# Reading a nanobody interface on a peptidase M15A domain

The nanobody in this study covered a helix and neighbouring strands on a peptidase M15A C-terminal domain-containing protein from a marine sediment metagenome. Its CDR2 loop lay against the helix, while CDR3 ran along an exposed strand edge and reached the acidic C-terminal end.

Target sequence: MWRAKSERVNIGELHPQLRLALEKAGVLHDLLFGKPLIVTSGNDGRHSRTSRHYRNMAIDIRSWDKSELGQLTFHVILAQLAKEYDLAIFDERNRDKAPHWHLEIAD

Starting nanobody: QVQLVESGGGLVQAGGSLRLSCAASGRTLSRNTMAWFRQAPGKEREFVAAVSLAIFRSYADSVKGRFTISRDNAKNTVFLQMNSLKPEDTAVYYCAATDPNVYSTRGRYYIYWGQGTQVTVSS

Computed backbone of the complex, before any changes:
């Protein structure tokens, strides 16, 4: 299953395709790791002015709470979901702030 | 600086096979998604296949089971093995790459493009 990092995470109006992908990712994450997938951002926080976050078309999800092998395994699962739900994945695990994957509607 | 060069296109009869190659130069693209797109006359360019990460491969439904993408990082080269070719596969095939650490099947995320190689499948 998935869980928001905090009450400030805003996914109430999330794009339907991205929500379906998040729900499936959450189920697979629970099966693989025995713990919830953490959503760290939706239509909240500070992003670039043209960010898909502000259009409810993007989410950031936590990466660092898994081993390196776990992160590789889950990254591959995300890539398959991205094909299925027409998403793009940005691997932002090397960012100084809160390593994560960014998922957005690719449309 | 980055240059992608496709080769291996040509004329082939339906049911035949071709192997396309895409040689990259200028920098190593091992962390980039590499993909093939194709464009038939009068149609929009469409996704064919991509390879990302060490082991992830994806295919358009229309080519799944017939085409195989592979990557040789040591040679900075991507291949498309095309089997059981159909007249509908006739198109210009383009090699493309994303920025590092990005995956998508949509062309707008691809920043490097080859010039294309013609594949013609006769009945």
């Amino acid at each position: 299953m998935w869980r928001a990092k905090s009450e400030r995470v805003n996914i109430g109006e999330l794009h339907p395709q991205l929500r379906l992908a998040l729900e499936k990712a959450g189920v697979l994450h629970d099966l693989l790791f025995g713990k919830p997938l953490i959503v760290t951002s939706g239509n909240d926080g500070r992003h670039s002015r043209t960010s898909r976050h502000y259009r409810n078309m993007a989410i950031d999800i936590r990466s660092w709470d898994k081993s390196e092998l776990g992160q590789l395994t889950f990254h591959v699962i995300l890539a398959q979901l991205a094909k299925e739900y027409d998403l793009a994945i940005f691997d932002e695990r090397n960012r100084d702030k809160a390593p994560h994957w960014h998922l957005e509607i690719a449309d | 600086q980055v240059q992608l060069v496709e080769s291996g296109g040509g004329l082939v009869q339906a049911g035949g096979s071709l192997r396309l190659s895409c040689a990259a130069s200028g920098r190593t693209l091992s962390r980039n998604t590499m993909a093939w797109f194709r464009q038939a006359p009068g149609k929009e360019r469409e996704f064919v296949a991509a390879v990302s990460l060490a082991i992830f491969r994806s295919y358009a439904d229309s080519v799944k089971g017939r085409f195989t993408i592979s990557r040789d990082n040591a040679k900075n080269t991507v291949f498309l093995q095309m089997n059981s070719l159909k007249p509908e596969d006739t198109a210009v095939y383009y090699c493309a790459a994303t920025d590092p650490n990005v995956y998508s099947t949509r062309g707008r995320y691809y920043i490097y493009w080859g010039q294309g190689t013609q594949v013609t499948v006769s009945s």

Residues are numbered sequentially along each chain, without an antibody numbering scheme. All structures and binding effects were model predictions, and experiments might show something different. Each round made changes to the nanobody and compared the result with the current lead, initially the starting design.

## 1. Tyr103 to Pro, Arg106 to Lys

Tyr103 rested on target Ala79 and Ala82 and shared a backbone hydrogen bond with target Ile89. Arg106 formed a salt bridge with target Asp86 and touched target Ala106 and Asp107. With Pro103 and Lys106 installed, the binder was predicted to be far inferior. No reliable pose emerged. Proline lacks an amide hydrogen and may have disrupted the backbone pairing.

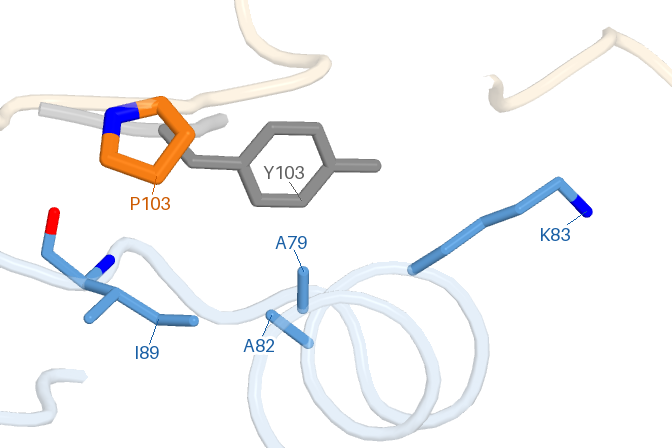
Tyr103 to Pro, overlaid on the earlier pose near target Ala79, Ala82 and Ile89, with the old side chain gray, the new one orange and target residues blue. The close-ups each come from a single predicted structure, whose polar contacts are dashed; the discussion ignores those that don't recur across predictions.

## 2. Phe56 to Val, Ser104 to Leu

Phe56 lay against target Ala79 and Gln80, and Ser104 against target Ala88. Checked in silico, the pair looked like a major downgrade. The binder's placement became uncertain. Valine may have covered too little helix, or leucine may have crowded the strand.

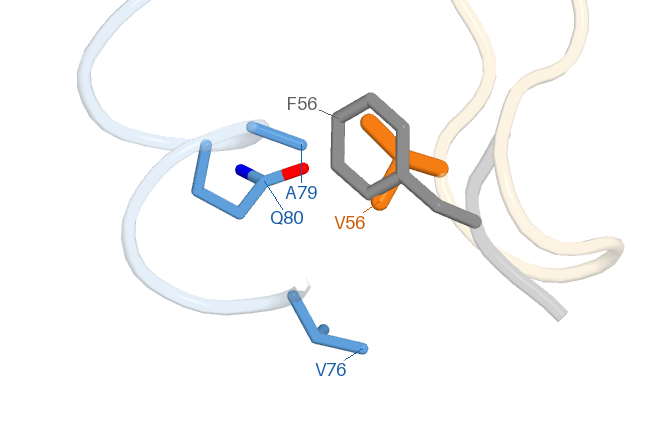
Phe56 to Val beside target Val76, Ala79 and Gln80.

## 3. Leu53 to Pro, Val102 to Ala

Leu53 contacted target His75 and Val76, and Val102 contacted target Phe90. Swapping in both changes left a much weaker predicted binder. Ala102 still reached Phe90, but Pro53 made no lasting contact. Binder Phe56 and Ser58 also lost target Gln80 and Lys83, respectively, suggesting that CDR2 had loosened from the helix.

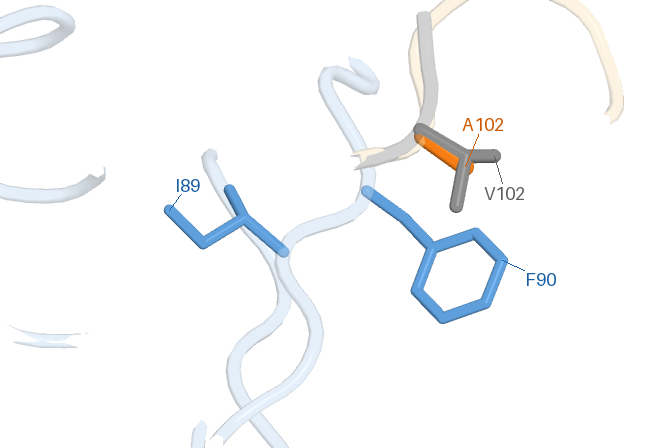
Val102 to Ala beside target Ile89 and Phe90.

## 4. Tyr59 to Arg, Arg108 to Pro

Tyr59 grazed target Lys83. Arg108 sat near the like charge of target Arg52, but formed a salt bridge with target Glu104 and a hydrogen bond to target Ala106's backbone. Given these changes, the nanobody was expected to bind worse. Arg59's backbone hydrogen-bonded to Lys83, while Pro108 lost steady contact and binder Arg106 left target Asp107. Proline may have distorted CDR3.

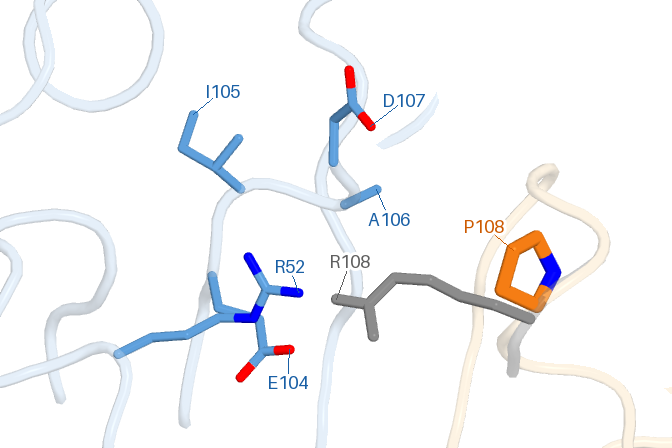
Arg108 to Pro near target Arg52, Glu104 and Ala106.

## 5. Tyr103 to Phe, Tyr109 to His

Tyr103 covered target Ala79 and Ala82. Tyr109 spanned target Ala88, Phe90, Glu104 and Ala106, hydrogen-bonding to Glu104. With both replacements, the modelled binder proved inferior. Phe103 kept the tyrosine's contacts, whereas His109 retained only the two alanines. The smaller ring's shorter reach was the likelier cause.

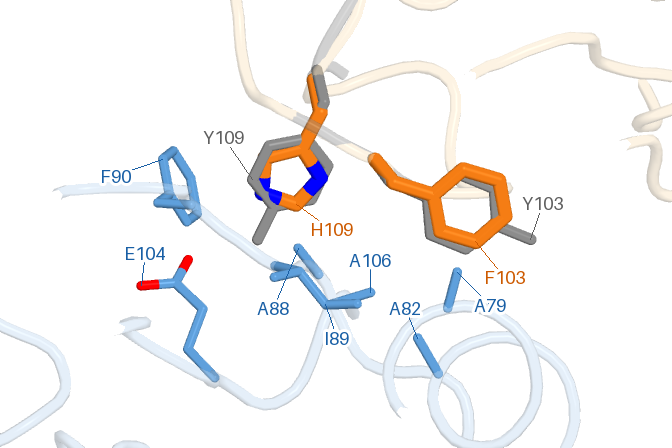
Tyr103 to Phe and Tyr109 to His among target Ala79, Ala82, Ala88, Phe90 and Glu104.

## 6. Ser58 to Val, Arg106 to Lys

Ser58 touched target Lys83, and Arg106 paired with target Asp86 while touching target Ala106 and Asp107. The computed result looked like a downgrade. Val58 kept its contact and Lys106 kept the salt bridge, but Lys106 missed Asp107 and binder Leu53 lost target Val76. Preserving the charge pair was apparently not enough.

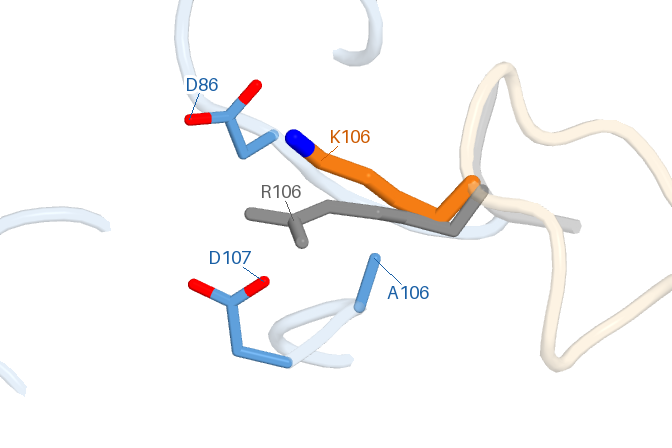
Arg106 to Lys near target Asp86, Ala106 and Asp107.

## 7. Tyr103 to Arg, Ser104 to Gly

Tyr103 lay on target Ala79 and Ala82, and Ser104 on target Ala88. These swaps left the predicted binding far weaker. No dependable pose was found. Arginine put a charge against a nonpolar patch and glycine added flexibility, either of which could have unsettled the loop.

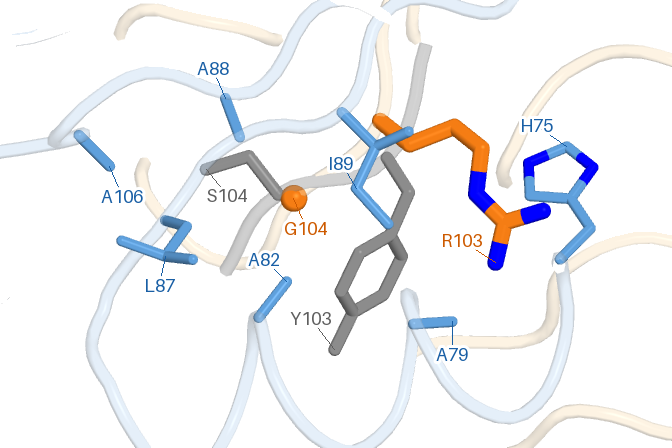
Tyr103 to Arg and Ser104 to Gly, overlaid on the earlier pose near target Ala79, Ala82, Ala88 and Ile89.

## 8. Arg106 to Leu, Arg108 to Tyr

These arginines formed salt bridges with target Asp86 and Glu104, respectively. Given both changes, the nanobody was expected to bind about as before, and the lead stayed. Leu106 rested on Asp86, and Tyr108 only brushed target Arg52 and Ala106. Binder Phe56 replaced Leu53 on target Val76, Ser104 hydrogen-bonded to target Leu87's backbone, and Thr105 reached target Lys83. The salt bridges seemed dispensable, perhaps because these gains compensated.

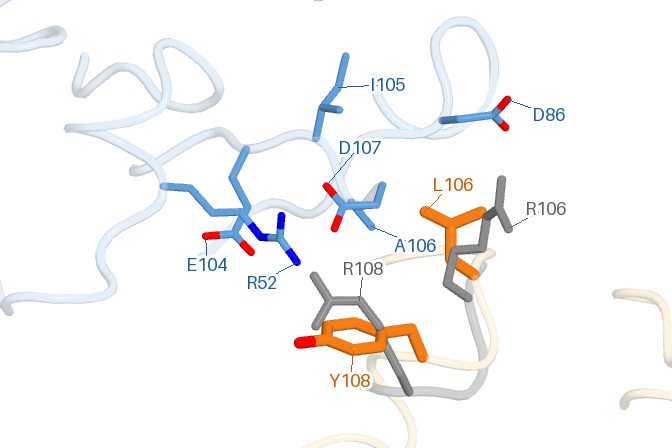
Arg106 to Leu and Arg108 to Tyr near target Arg52, Asp86 and Glu104.

## 9. Thr28 to Ser, Tyr103 to Phe

Thr28, in CDR1, had no regular target contact, while Tyr103 covered target Ala79 and Ala82. With these installed, the binder was predicted to be superior and became the current lead. Ser28 stayed off the interface, and Ser58's contact with target Lys83 faded. Phe103 kept the tyrosine's contacts and added packing against target Ile89. Losing the hydroxyl plausibly suited this nonpolar patch, though neither change was tested alone.

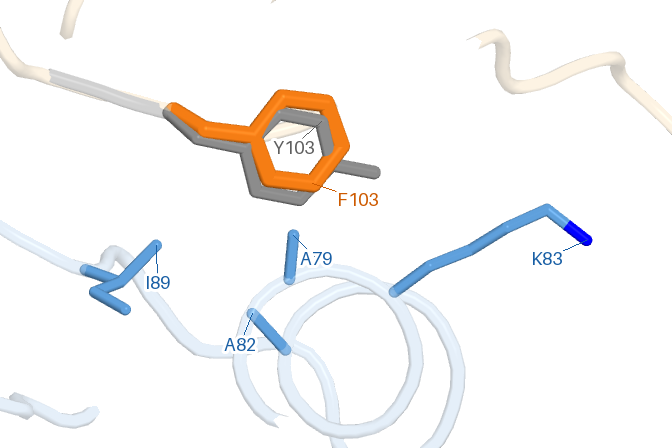
Tyr103 to Phe beside target Ala79, Ala82 and Ile89.

## 10. Ser58 to Tyr, Ser104 to Met

Ser58 now only skimmed target Lys83, and Ser104 sat against target Ala88. In silico, the pair looked like a steep downgrade. The model could not place the binder with confidence. Both replacements were much larger than serine, so crowding at either site was possible.

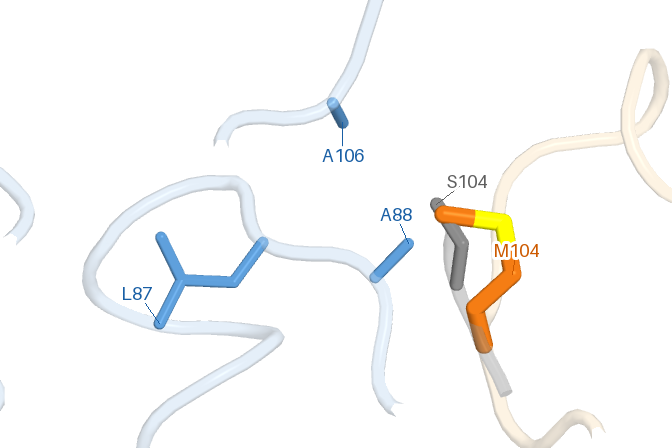
Ser104 to Met near target Leu87, Ala88 and Ala106.

## 11. Ser52 to Leu, Phe56 to Tyr

Ser52 had no persistent contact, and Phe56 lay on target Ala79 and Gln80. Swapping these in left a roughly equal predicted binder, and neither was kept. Leu52 brushed target His75 and Ala79, while Tyr56 added target Val76 to the ring's contacts. These additions were perhaps too marginal to matter.

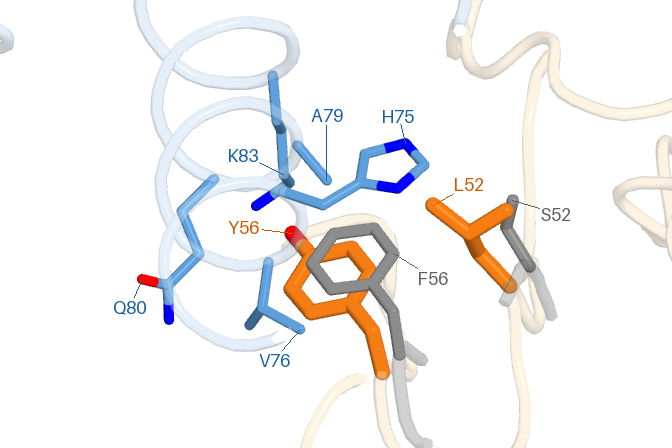
Ser52 to Leu and Phe56 to Tyr along target His75, Val76, Ala79 and Gln80.

## 12. Ser104 to Ala, Thr105 to Ala

Ser104 touched target Ala88, and Thr105 touched target Lys83. Given two alanines, the nanobody was expected to bind far worse. Ala104 still met Ala88, but Ala105 lost Lys83. That one loss hardly explained so large a drop; the two hydroxyls may also have supported the loop's shape.

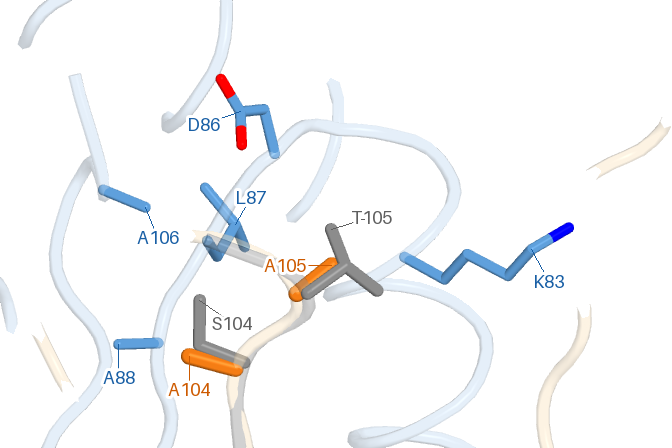
Ser104 to Ala and Thr105 to Ala near target Lys83, Leu87 and Ala88.

## 13. Leu53 to Phe, Ser58 to Asn

Leu53 rested on target His75 and Val76, and Ser58 lightly touched target Lys83. With both changes, the modelled binder proved far inferior. Asn58 contacted Lys83 and binder Phe56 gained Val76, but Phe53 left the helix for target Asp91. The ring possibly did not fit where leucine had sat.

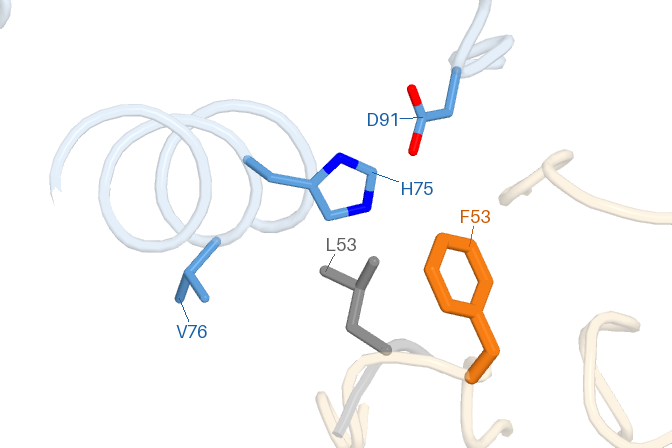
Leu53 to Phe near target His75, Val76 and Asp91.

## 14. Thr33 to Val, Phe103 to Tyr

Thr33 made no stable target contact, while Phe103 packed against target Ala79, Ala82 and Ile89. Checked computationally, this looked like a downgrade. Tyr103 kept its backbone hydrogen bond but lost the Ile89 packing, and binder Leu53 lost target His75. This supported a preference for phenylalanine, although Val33 could have acted indirectly from off the interface.

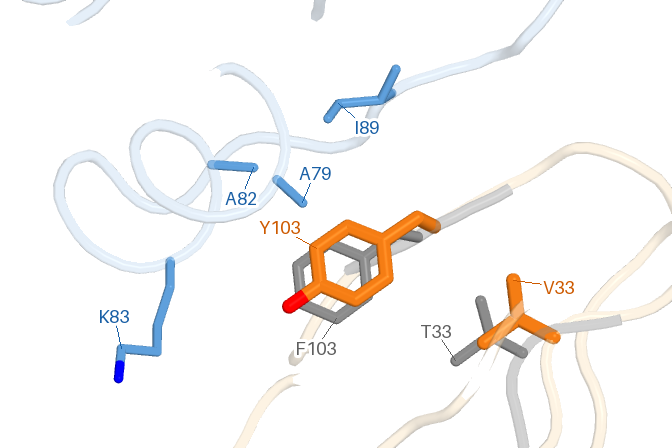
Thr33 to Val and Phe103 to Tyr, with target Ala79, Ala82 and Ile89.

## 15. Ser58 to Ala, Arg106 to Ser

Ser58 grazed target Lys83. Arg106 formed its salt bridge with target Asp86, touched target Ala106 and hydrogen-bonded to target Asp107's backbone. Swapping in the pair gave a stronger predicted binder, which became the current lead. Ala58 settled against Lys83, Ser106 only brushed Ala106 and Asp107, and binder Ser104 gained a hydrogen bond to target Leu87's backbone. That bond had also appeared in round 8, so removing the long, charged side chain may have let CDR3 seat differently.

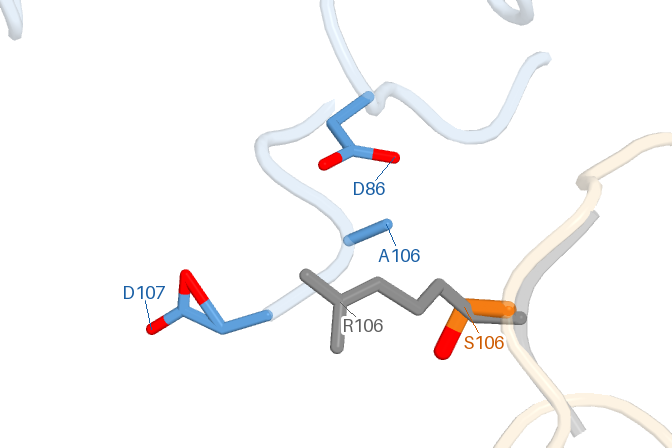
Arg106 to Ser near target Asp86, Ala106 and Asp107.

## 16. Ser52 to Leu, Phe56 to Tyr

Round 11's changes returned on the new lead, where Ser52 still lacked steady contact and Phe56 covered target Ala79 and Gln80. The nanobody was expected to bind about equally well, and the lead stayed. Leu52 and Tyr56 repeated their earlier contacts, and binder Ile55 reached target Leu72. However, binder Leu53 left target His75 and Val76, and Ala58 left target Lys83. Gains and losses apparently cancelled.

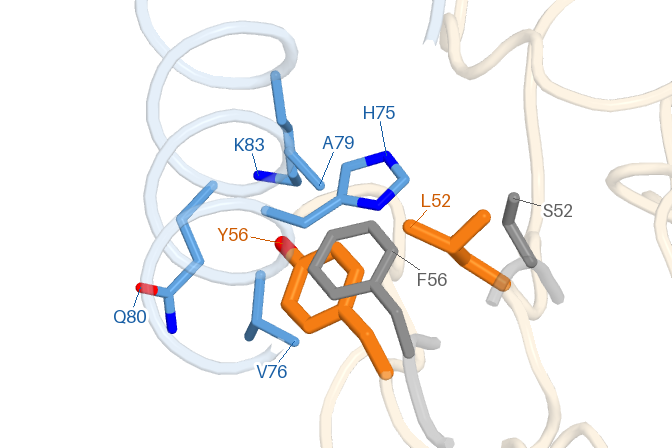
Ser52 to Leu and Phe56 to Tyr beside target His75, Val76, Ala79 and Gln80.

## 17. Ile55 to Leu, Phe56 to Tyr

Ile55 touched target Val76, and Phe56 touched target Ala79 and Gln80. With these replacements, the binder was predicted to be inferior. Tyr56 again reached Val76, but Leu55 lost steady contact, binder Leu53 left the helix, and Phe103 lost its packing on target Ile89. Since Tyr56 had been tolerated alongside Leu52, leucine's different branching at position 55 was the likelier problem.

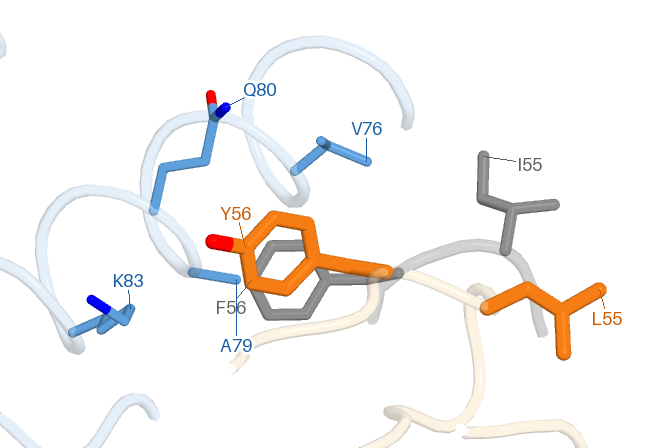
Ile55 to Leu and Phe56 to Tyr near target Val76, Ala79 and Gln80.

## 18. Ser104 to Tyr, Ser106 to Phe

Ser104 touched target Ala88 and hydrogen-bonded to target Leu87's backbone, while Ser106 skimmed target Ala106 and Asp107. In silico, the pair looked like a severe downgrade. No trustworthy pose remained. Two aromatic rings probably overfilled the space along the strand.

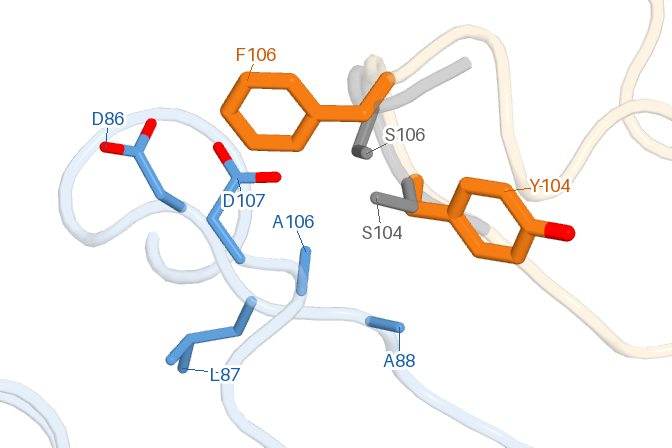
Ser104 to Tyr and Ser106 to Phe near target Asp86, Leu87, Ala88 and Asp107.

## What the predictions favored

The best design came from round 15 and carried Thr28 to Ser, Ser58 to Ala, Tyr103 to Phe and Arg106 to Ser. Its interface was modelled with confidence, and it was predicted to bind better than the start.

Final nanobody: QVQLVESGGGLVQAGGSLRLSCAASGRSLSRNTMAWFRQAPGKEREFVAAVSLAIFRAYADSVKGRFTISRDNAKNTVFLQMNSLKPEDTAVYYCAATDPNVFSTSGRYYIYWGQGTQVTVSS

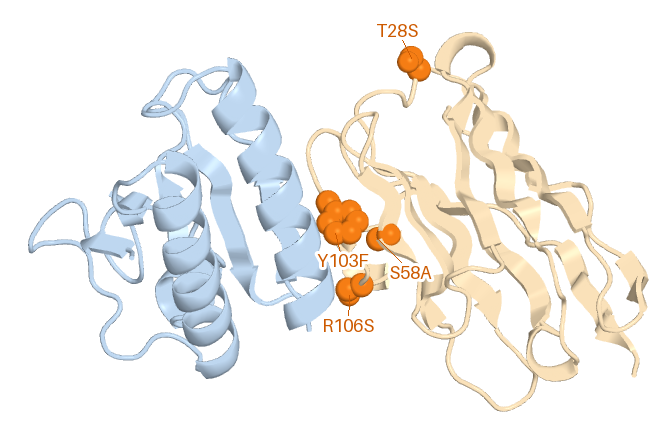
The final complex, with the target pale blue, the binder pale orange and side chains that differ from the start as orange spheres.

Because changes came in pairs, preferences at single positions remained inferences. Along the target's strands, the predictions favored backbone pairing of binder Asn101 with Asp91 and Phe103 with Ile89. Phenylalanine suited the nonpolar patch of target Ala79, Ala82 and Ile89, while binder Tyr109 had the reach to cover target Phe90 and hydrogen-bond to Glu104. Position 104 appeared to need a small hydroxyl side chain, since every variant replacing that serine fared far worse.

On the helix, the predictions favored nonpolar binder Leu53 and Ile55 around target Val76, an aromatic ring at 56, and a small side chain at 58 that joined Thr105 beside target Lys83. The salt bridge to target Asp86 appeared optional. They argued against prolines in the contact loops, charge at 103, bulk at 53, 58 or 104, and a smaller ring at 109.